The target was an antibiotic acetyltransferase from Nibribacter ruber, possibly a single domain of the enzyme, and the binder was a nanobody of 121 residues.

Target sequence: MAGEDPDIFSKGDIVIGNDVWIGAHSIVLSGVTIGNGAIIGANSVVTKDLPPYSIAVGTPAKVIKYRFEPEIIEKLQQIQWWNWDKDKFNKNRQLFQGKLTTDKLDTLV

Starting nanobody: QVQLQESGGGLVQAGGSLRLSCAASGTISRDSIMGWYRQAPGKEREFVAAIVSDGTTNYADSVKGRFTISRDNAKNTVYLQMNSLKPEDTAVYYCAVDDINFEEREMIDYWGQGTQVTVSS

Predicted complex (target, then binder):
């Protein structure tokens, strides 16, 4: 979890995926699922599910961008890099450097 | 690290306009969110507008159609053009940048010191 812990008001399950980044003083309502790789800006109120790799901000939070092209997002969901051990991460550090492309994703070791 | 400096606040008559600027020093990632927030006396800080690197925006309902956020990526500067100002827009306006540091595995929220906007009737 990045920064400081989010403010969460819950009366049911909140599901937060992997590689999620939540700005300070944001609120996630009960029953919301936040997809893998989502970014939530500061002081946002998340009232609905957020798709994987979306960027959302505001009150209520609105998805205003996806971090990557749909093809890239599909591949990231398949490889699930957040499950890699240290060796695999280090061998593939180039994935996290510069622009993320399908070529980089096709050449993982 | 990022430092933020707001400018452009002041006193204006209702119906008038102001343009706020916020310059960010340092490196900002492509996934960054630049935005404006405001806090009126006795109220919680509220979202005003945000913009991402490709120019896509979101606005609070209370300012849609009156305020325009824009971003100059070359200068790392975000602007808020505020038209048709109302007394209810009176607040301290804060610039913010939400940026991820992938190597350090953290998200950092940078805030400016704020600039006062006062709208008189």
């Amino acid at each position: 979890m990045a920064g400081e812990d989010p403010d969460i008001f819950s009366k049911g399950d909140i599901v937060i995926g992997n590689d999620v980044w939540i700005g300070a003083h944001s609120i996630v309502l009960s029953g919301v699922t936040i997809g893998n790789g989502a970014i939530i800006g500061a002081n946002s109120v998340v009232t609905k599910d957020l798709p994987p790799y979306s960027i959302a901000v505001g009150t209520p939070a609105k998805v205003i961008k996806y971090r990557f092209e749909p093809e890239i997002i599909e591949k990231l969901q398949q490889i699930q890099w957040w499950n890699w051990d240290k060796d695999k991460f280090n061998k593939n550090r180039q994935l996290f450097q510069g622009k993320l492309t399908t070529d980089k994703l096709d050449t993982l070791v | 690290q990022v430092q933020l400096q707001e400018s452009g606040g002041g006193l204006v008559q209702a119906g008038g306009s102001l343009r706020l600027s916020c310059a960010a020093s340092g490196t900002i990632s492509r996934d960054s969110i630049m935005g404006w927030y405001r806090q009126a006396p006795g109220k919680e800080r509220e979202f005003v507008a945000a913009i991402v690197s490709d120019g896509t925006t979101n606005y609070a309902d209370s300012v849609k159609g009156r305020f325009t956020i824009s971003r100059d990526n070359a200068k790392n500067t975000v602007y808020l053009q505020m038209n048709s100002l109302k007394p209810e827009d009176t607040a301290v306006y804060y610039c913010a940048v939400d940026d991820i540091n992938f190597e350090e595995r953290e998200m950092i929220d940078y805030w400016g010191q704020g600039t006062q906007v006062t709208v008189s009737s």

Residues are numbered sequentially along each chain, without an antibody numbering scheme. The site ran from the target's loop residues W21, I39 and A42 across the strand residues I55, V57, I64 and K65, and it met all three CDRs and part of the nanobody framework.

Every structure was computed, and every effect came from scoring a predicted interface, not from measurement. Each step mutated the current lead, initially the starting nanobody, and only predicted improvements were carried forward.

## Step 1: R30S, A50D and S53D

In the binder, R30 of CDR1 grazed target K65, F68 and K99, while in CDR2, A50 lay against target V57 and S53 hydrogen-bonded to target K65. The triple variant's predicted affinity fell sharply, and the model could not place it reliably. A carboxylate beside hydrophobic V57 may have been costly, but no mutation was tested alone.

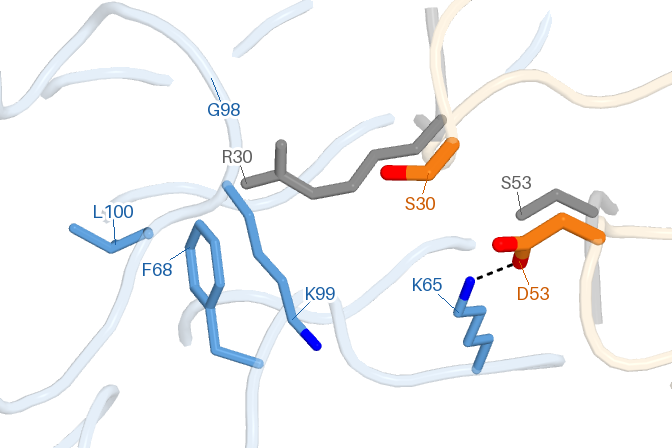
R30S and S53D near target K65, F68 and K99, with old side chains gray, new ones orange and target residues blue. Here and below, any dashes link polar atoms that lie close in one sampled model; the description keeps to bonds found in a majority of the models.

## Step 2: M107I

M107 in CDR3 lay across target W21, I22, G23 and I39. According to the model, M107I likely diminished binding. No dependable pose emerged. In this arrangement of the loop, a β-branched side chain may have fitted less well than flexible methionine.

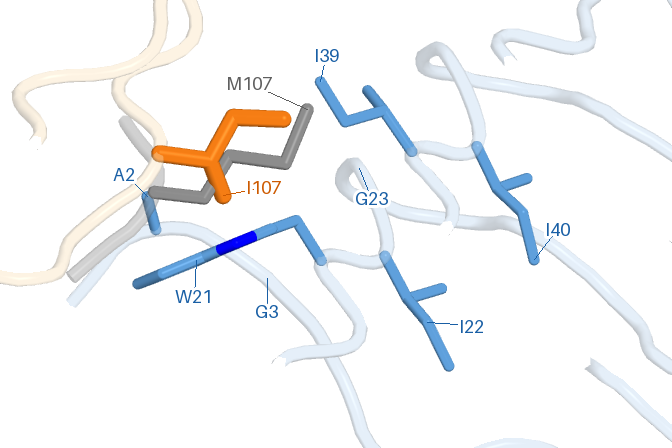
M107I with target W21, I22, G23 and I39.

## Step 3: D54S

D54 in CDR2 rested against target K65. With D54S, the modelled complex seemed just as tightly bound. Serine only brushed the lysine, binder S53 lost its hydrogen bond to it, and binder K64 came near the like-charged target K62. Apparently neither the acid nor that hydrogen bond was essential.

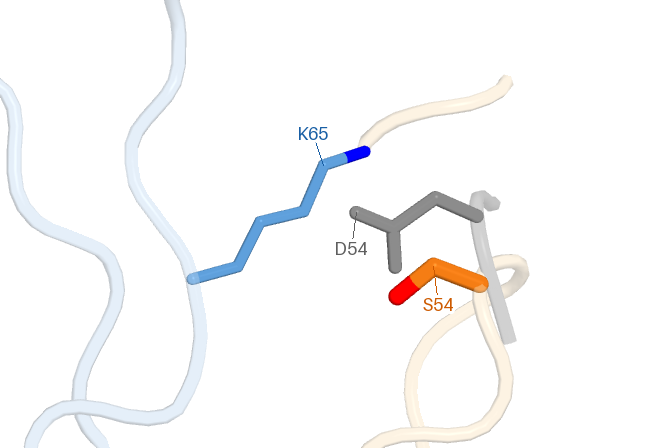
D54S beside target K65.

## Step 4: D109I

D109 in CDR3 touched target G23 and A24 and hydrogen-bonded to the A24 backbone. All told, the D109I variant was predicted to bind more weakly. Isoleucine met target A42 instead, a nonpolar contact that probably did not repay the lost hydrogen bond.

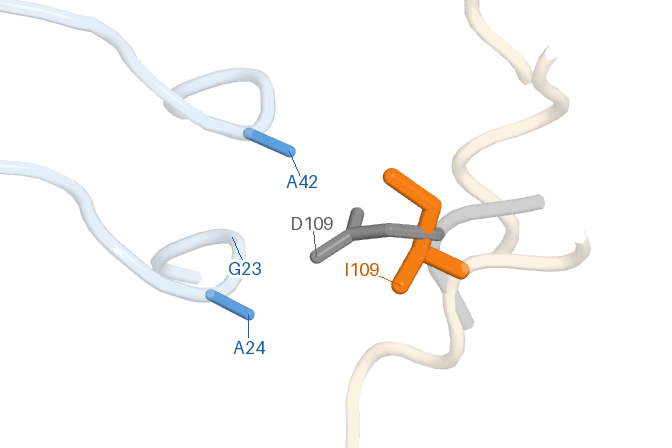
D109I with target G23, A24 and A42.

## Step 5: D98V

D98 in CDR3 sat against target G41 and A42, with a hydrogen bond to the A42 backbone. After D98V, the binder showed a computed loss in affinity relative to the current lead. Its placement became uncertain. Valine could not supply the side-chain hydrogen bond and perhaps offered nothing in exchange.

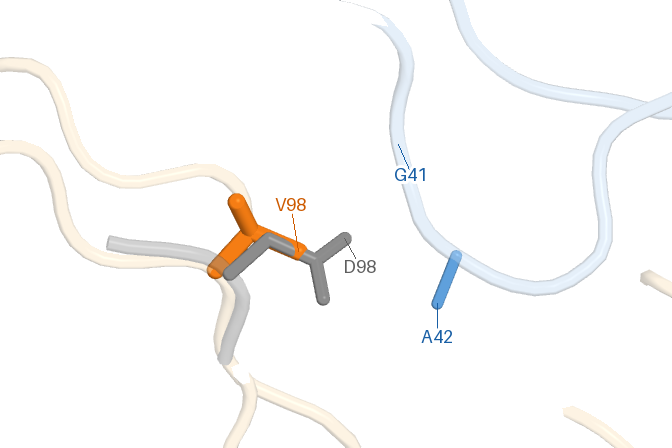
D98V beside target G41 and A42.

## Step 6: I33T

I33 in CDR1 nestled against target I55 and V57. The I33T variant's predicted affinity decreased steeply, and no convincing complex formed in the model. Threonine kept the branching but was smaller and polar, which suggested that this patch needed a fully hydrophobic partner.

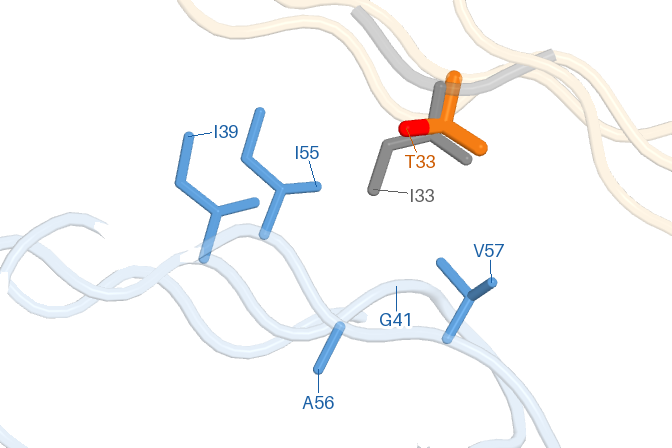
I33T with target I39, I55 and V57.

## Step 7: E106S

E106 in CDR3 made only glancing contact with target W21. The model indicated that E106S likely had no effect on binding. Serine touched W21 just as lightly, and binder K64 again approached target K62. The glutamate seemed to contribute little.

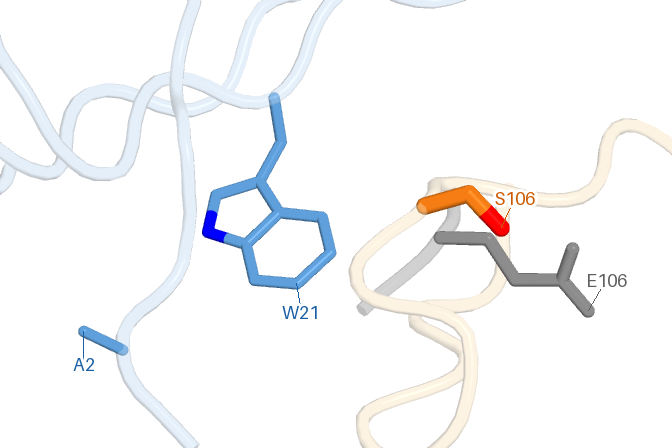
E106S near target A2 and W21.

## Step 8: D54L

Binder D54, still present in the current lead, leaned on target K65. With D54L, the predicted complex seemed far more loosely bound, and its pose was unreliable. Since serine had been tolerated, loss of charge was an unlikely explanation. Leucine's hydrophobic bulk may have suited neither the lysine's surroundings nor the CDR2 turn.

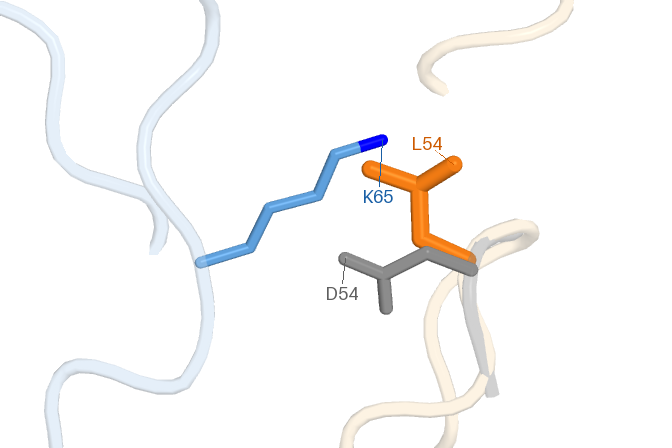
D54L beside target K65, with the variant laid onto the earlier design's pose.

## Step 9: E103I

E103 in CDR3 had no persistent contact with the target. Overall, the E103I variant was computed to bind more strongly, and it became the current lead. Isoleucine reached target F89, and neighboring binder F102 gained contact with target R67. Replacing an unpaired charge with a hydrophobic group probably let the loop use nearby nonpolar surface.

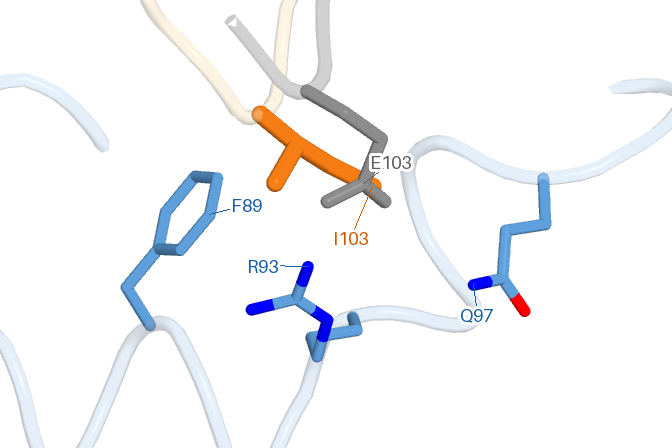
E103I with target F89, R93 and Q97.

## Step 10: N101F

N101 in CDR3 only skimmed target W21. After N101F, the binder showed a large predicted loss in affinity against the current lead, and it could not be docked with confidence. So faint a contact did not explain the result; asparagine may have supported the loop's shape.

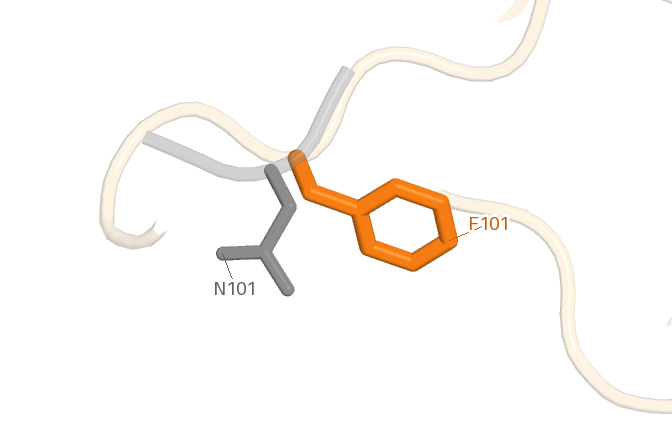
N101F, with no target residue close enough to be drawn.

## Step 11: D98L, F102N and M107I

In CDR3, D98 touched target G41 and A42 and bonded to the A42 backbone. Binder F102 lay against target W21, R67, W81 and F96, and M107 against target W21, I22 and G23. The triple variant's predicted affinity increased, making it the current lead.

The pose shifted. L98 and I107 both met target W21, and I107 also touched target I39. N102 hydrogen-bonded to the target's R67 backbone and contacted F68. In CDR1, D31 moved its salt bridge from target R67 to K65, and I33 gained target I64. M107I had been unfavorable alone, as had valine at 98, so the benefit probably depended on the combination and its new geometry. No single mutation could be credited.

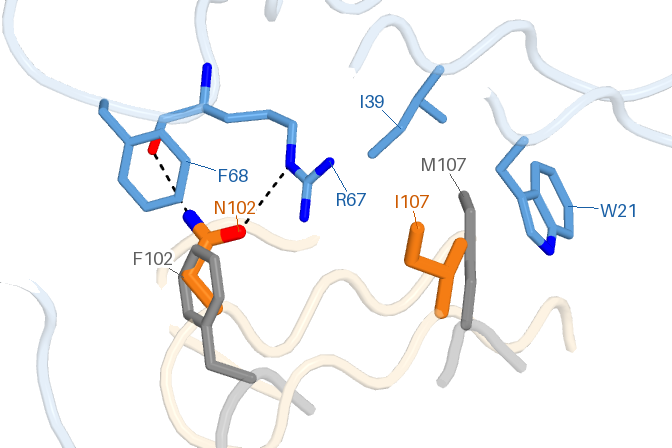
M107I and F102N with target W21, I39, R67 and F68, with the old binder laid onto the new pose.

## Step 12: E104G

E104 in CDR3 lacked a steady partner on the target. By the model's account, E104G likely enhanced binding, and it was carried forward. Glycine barely reached target D19, W81 and F96, but binder I103 gained target F68, L76 and W81 while leaving G98. Binder N102 gave up target R67 and F68. Removing the charged side chain and freeing the backbone plausibly let I103 settle into a hydrophobic pocket.

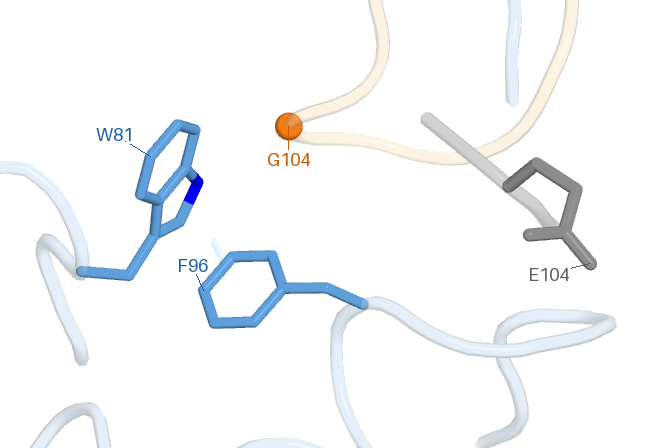
E104G near target W81 and F96, with the old binder laid onto the new pose.

## Step 13: N58E, R105H and D109E

N58 in CDR2 hydrogen-bonded to the target's V57 backbone and touched K62. In CDR3, R105 grazed target F96, and D109 now rested on target W21. With all three mutations, the modelled complex seemed as tightly bound as before. E58 contacted target V57, K62 and I64 without the hydrogen bond, H105 bonded to the target's F96 backbone, and E109 stayed on W21. Binder I33 and T56 lost target I64, so gains and losses may have cancelled.

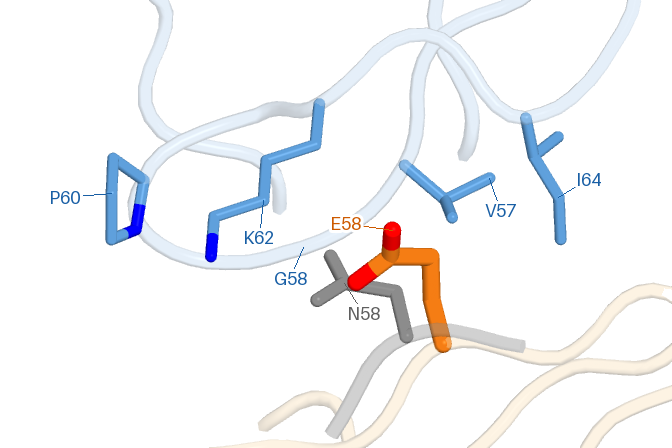
N58E with target V57, K62 and I64.

## Step 14: I107D

Binder I107 lay against target W21 and I39, and its backbone hydrogen-bonded to W21. On balance, the I107D variant was expected to bind more weakly. Aspartate held no lasting contact, and binder I108 took over both partners. The hydrophobic patch apparently favored a nonpolar neighbor over a charge.

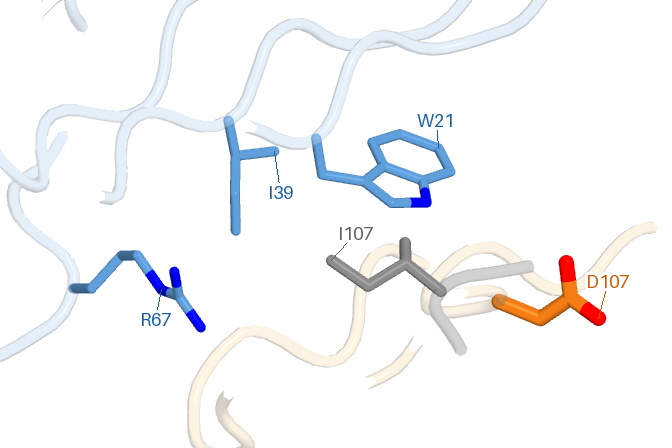
I107D with target W21, I39 and R67.

## Step 15: I103Q

Binder I103 occupied the pocket formed by target F68, L76, W81, L95, F96 and L100. After I103Q, the binder showed lower computed affinity than the current lead. Glutamine instead touched target K99 and hydrogen-bonded to the L100 backbone. Binder R105 gained target F96, while D109 lost target W21. The polar contact probably could not replace hydrophobic burial.

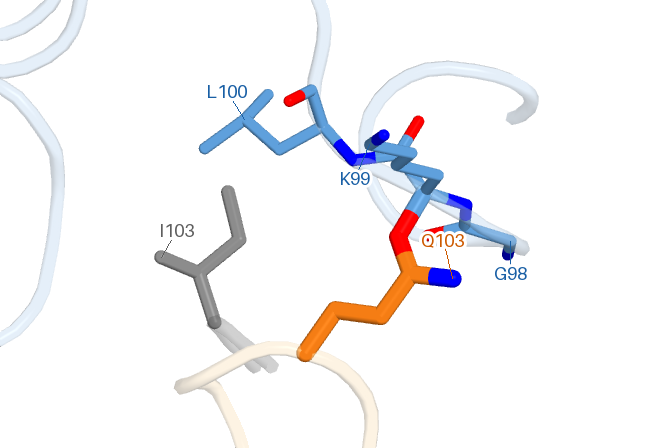
I103Q with target G98, K99 and L100, with the old binder laid onto the new pose.

## Step 16: T57A

T57 in CDR2 had no regular contact with the target. The T57A variant's predicted affinity was maintained. Alanine likewise stayed clear, consistent with a position outside the interface, although binder R45 lost some contact with target N43.

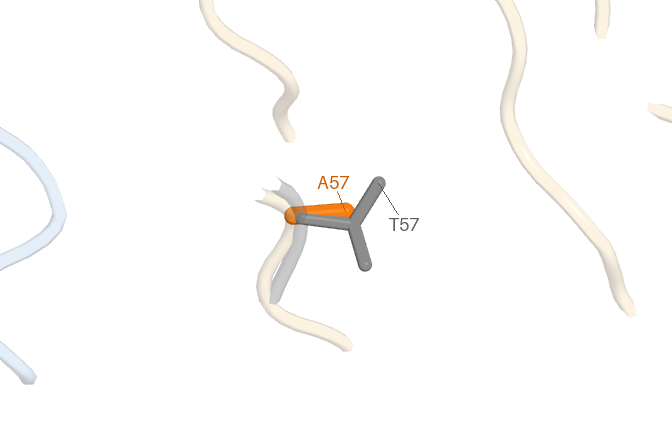
T57A, with no target residue near enough to be drawn.

## Step 17: I107V

Binder I107 still covered target W21 and I39, with its backbone bonded to W21. In the model, I107V likely left binding unchanged. Valine kept both nonpolar contacts, though not the hydrogen bond, suggesting that hydrophobic character mattered more than the extra carbon.

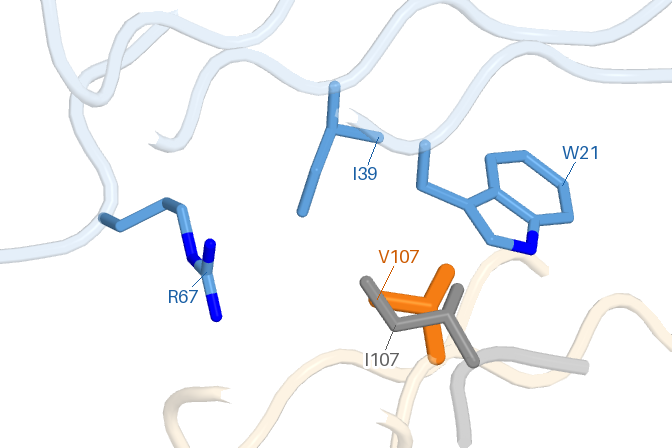
I107V with target W21, I39 and R67.

## Step 18: N58P, G104L and I107F

Binder N58 bonded to the target's V57 backbone and touched K62, G104 brushed target D19, W81 and F96, and I107 engaged target W21 and I39. With the three mutations, the predicted complex seemed much more loosely bound.

P58 touched target I64, L104 met target W81 and F96, and F107 stayed on W21 and I39. Binder D61 gained a salt bridge to target K62, and I100 and the I103 backbone reached target K65 and R67, respectively. However, the hydrogen bonds from 58 and 107 disappeared, as did binder D31's salt bridge to target K65 and binder R45's hydrogen bond to target N43. Proline and the bulkier side chains may have distorted the fit, but their effects could not be separated.

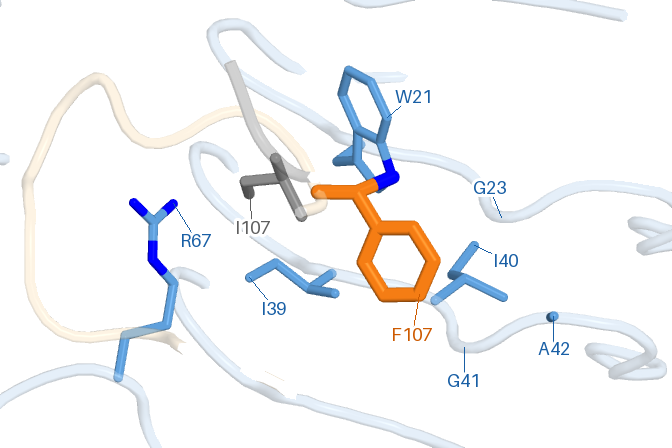
I107F with target W21, I39 and R67.

## Step 19: N102V

N102 in CDR3 now hydrogen-bonded to the backbone of target G98. All told, the N102V variant was predicted to bind more weakly. V102 bonded to target R67 through its own backbone instead. Having no polar side chain, it probably lost a useful anchor beside the pocket.

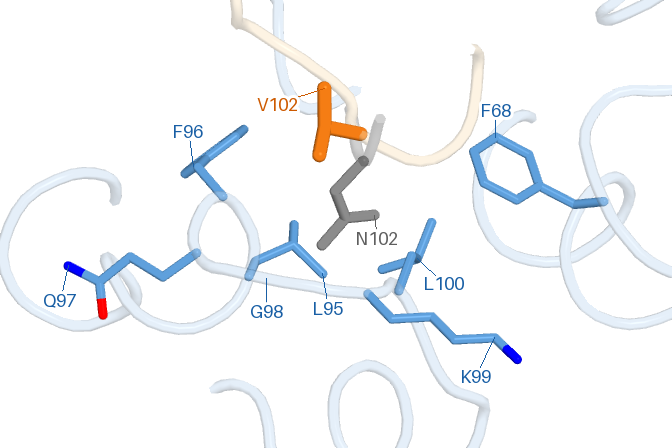
N102V with target F68, F96, G98 and K99.

## The final design and the target's preferences

The best design came from step 12 and carried D98L, F102N, E103I, E104G and M107I, all in CDR3. Its interface was modelled with confidence, and its predicted binding was far better than that of the starting nanobody.

Final nanobody: QVQLQESGGGLVQAGGSLRLSCAASGTISRDSIMGWYRQAPGKEREFVAAIVSDGTTNYADSVKGRFTISRDNAKNTVYLQMNSLKPEDTAVYYCAVLDINNIGREIIDYWGQGTQVTVSS

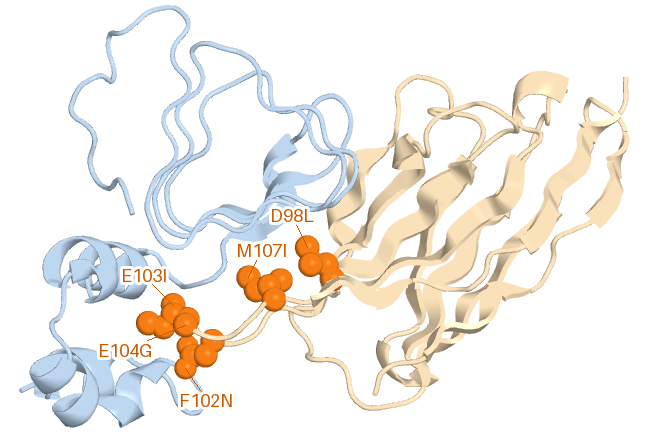
The whole final complex, with the target pale blue, the binder pale orange and side chains that differ from the start as orange spheres.

The predictions favored hydrophobic side chains at three places. Binder I103 filled the target pocket around F68, L76, W81 and F96, apparently helped by glycine at 104. Isoleucine or valine at binder 107 covered target W21 and I39, with L98 and I100 alongside. Binder I33 met the target strands at I55 and I64, near the contacts made by binder F47 and V52.

Around these, the preferred pose had polar links: binder N102 to the target G98 backbone, binder D31 to target K65, and framework Y37 and R45 to target A42 and N43. Of these, only N102 was tested directly. The model also favored keeping N101 and a small polar residue at binder 54, while binder 57 and 106 tolerated smaller side chains.

The predictions argued against polar or charged residues at binder 33, 103 and 107, and against bulky hydrophobic ones at 54 and 101. They also discouraged trading a hydrogen bond to the target backbone for a lone nonpolar substitution at 98, 102 or 109. These preferences could depend on context, since M107I was unfavorable alone yet belonged to the best design once its neighbors and the pose had changed.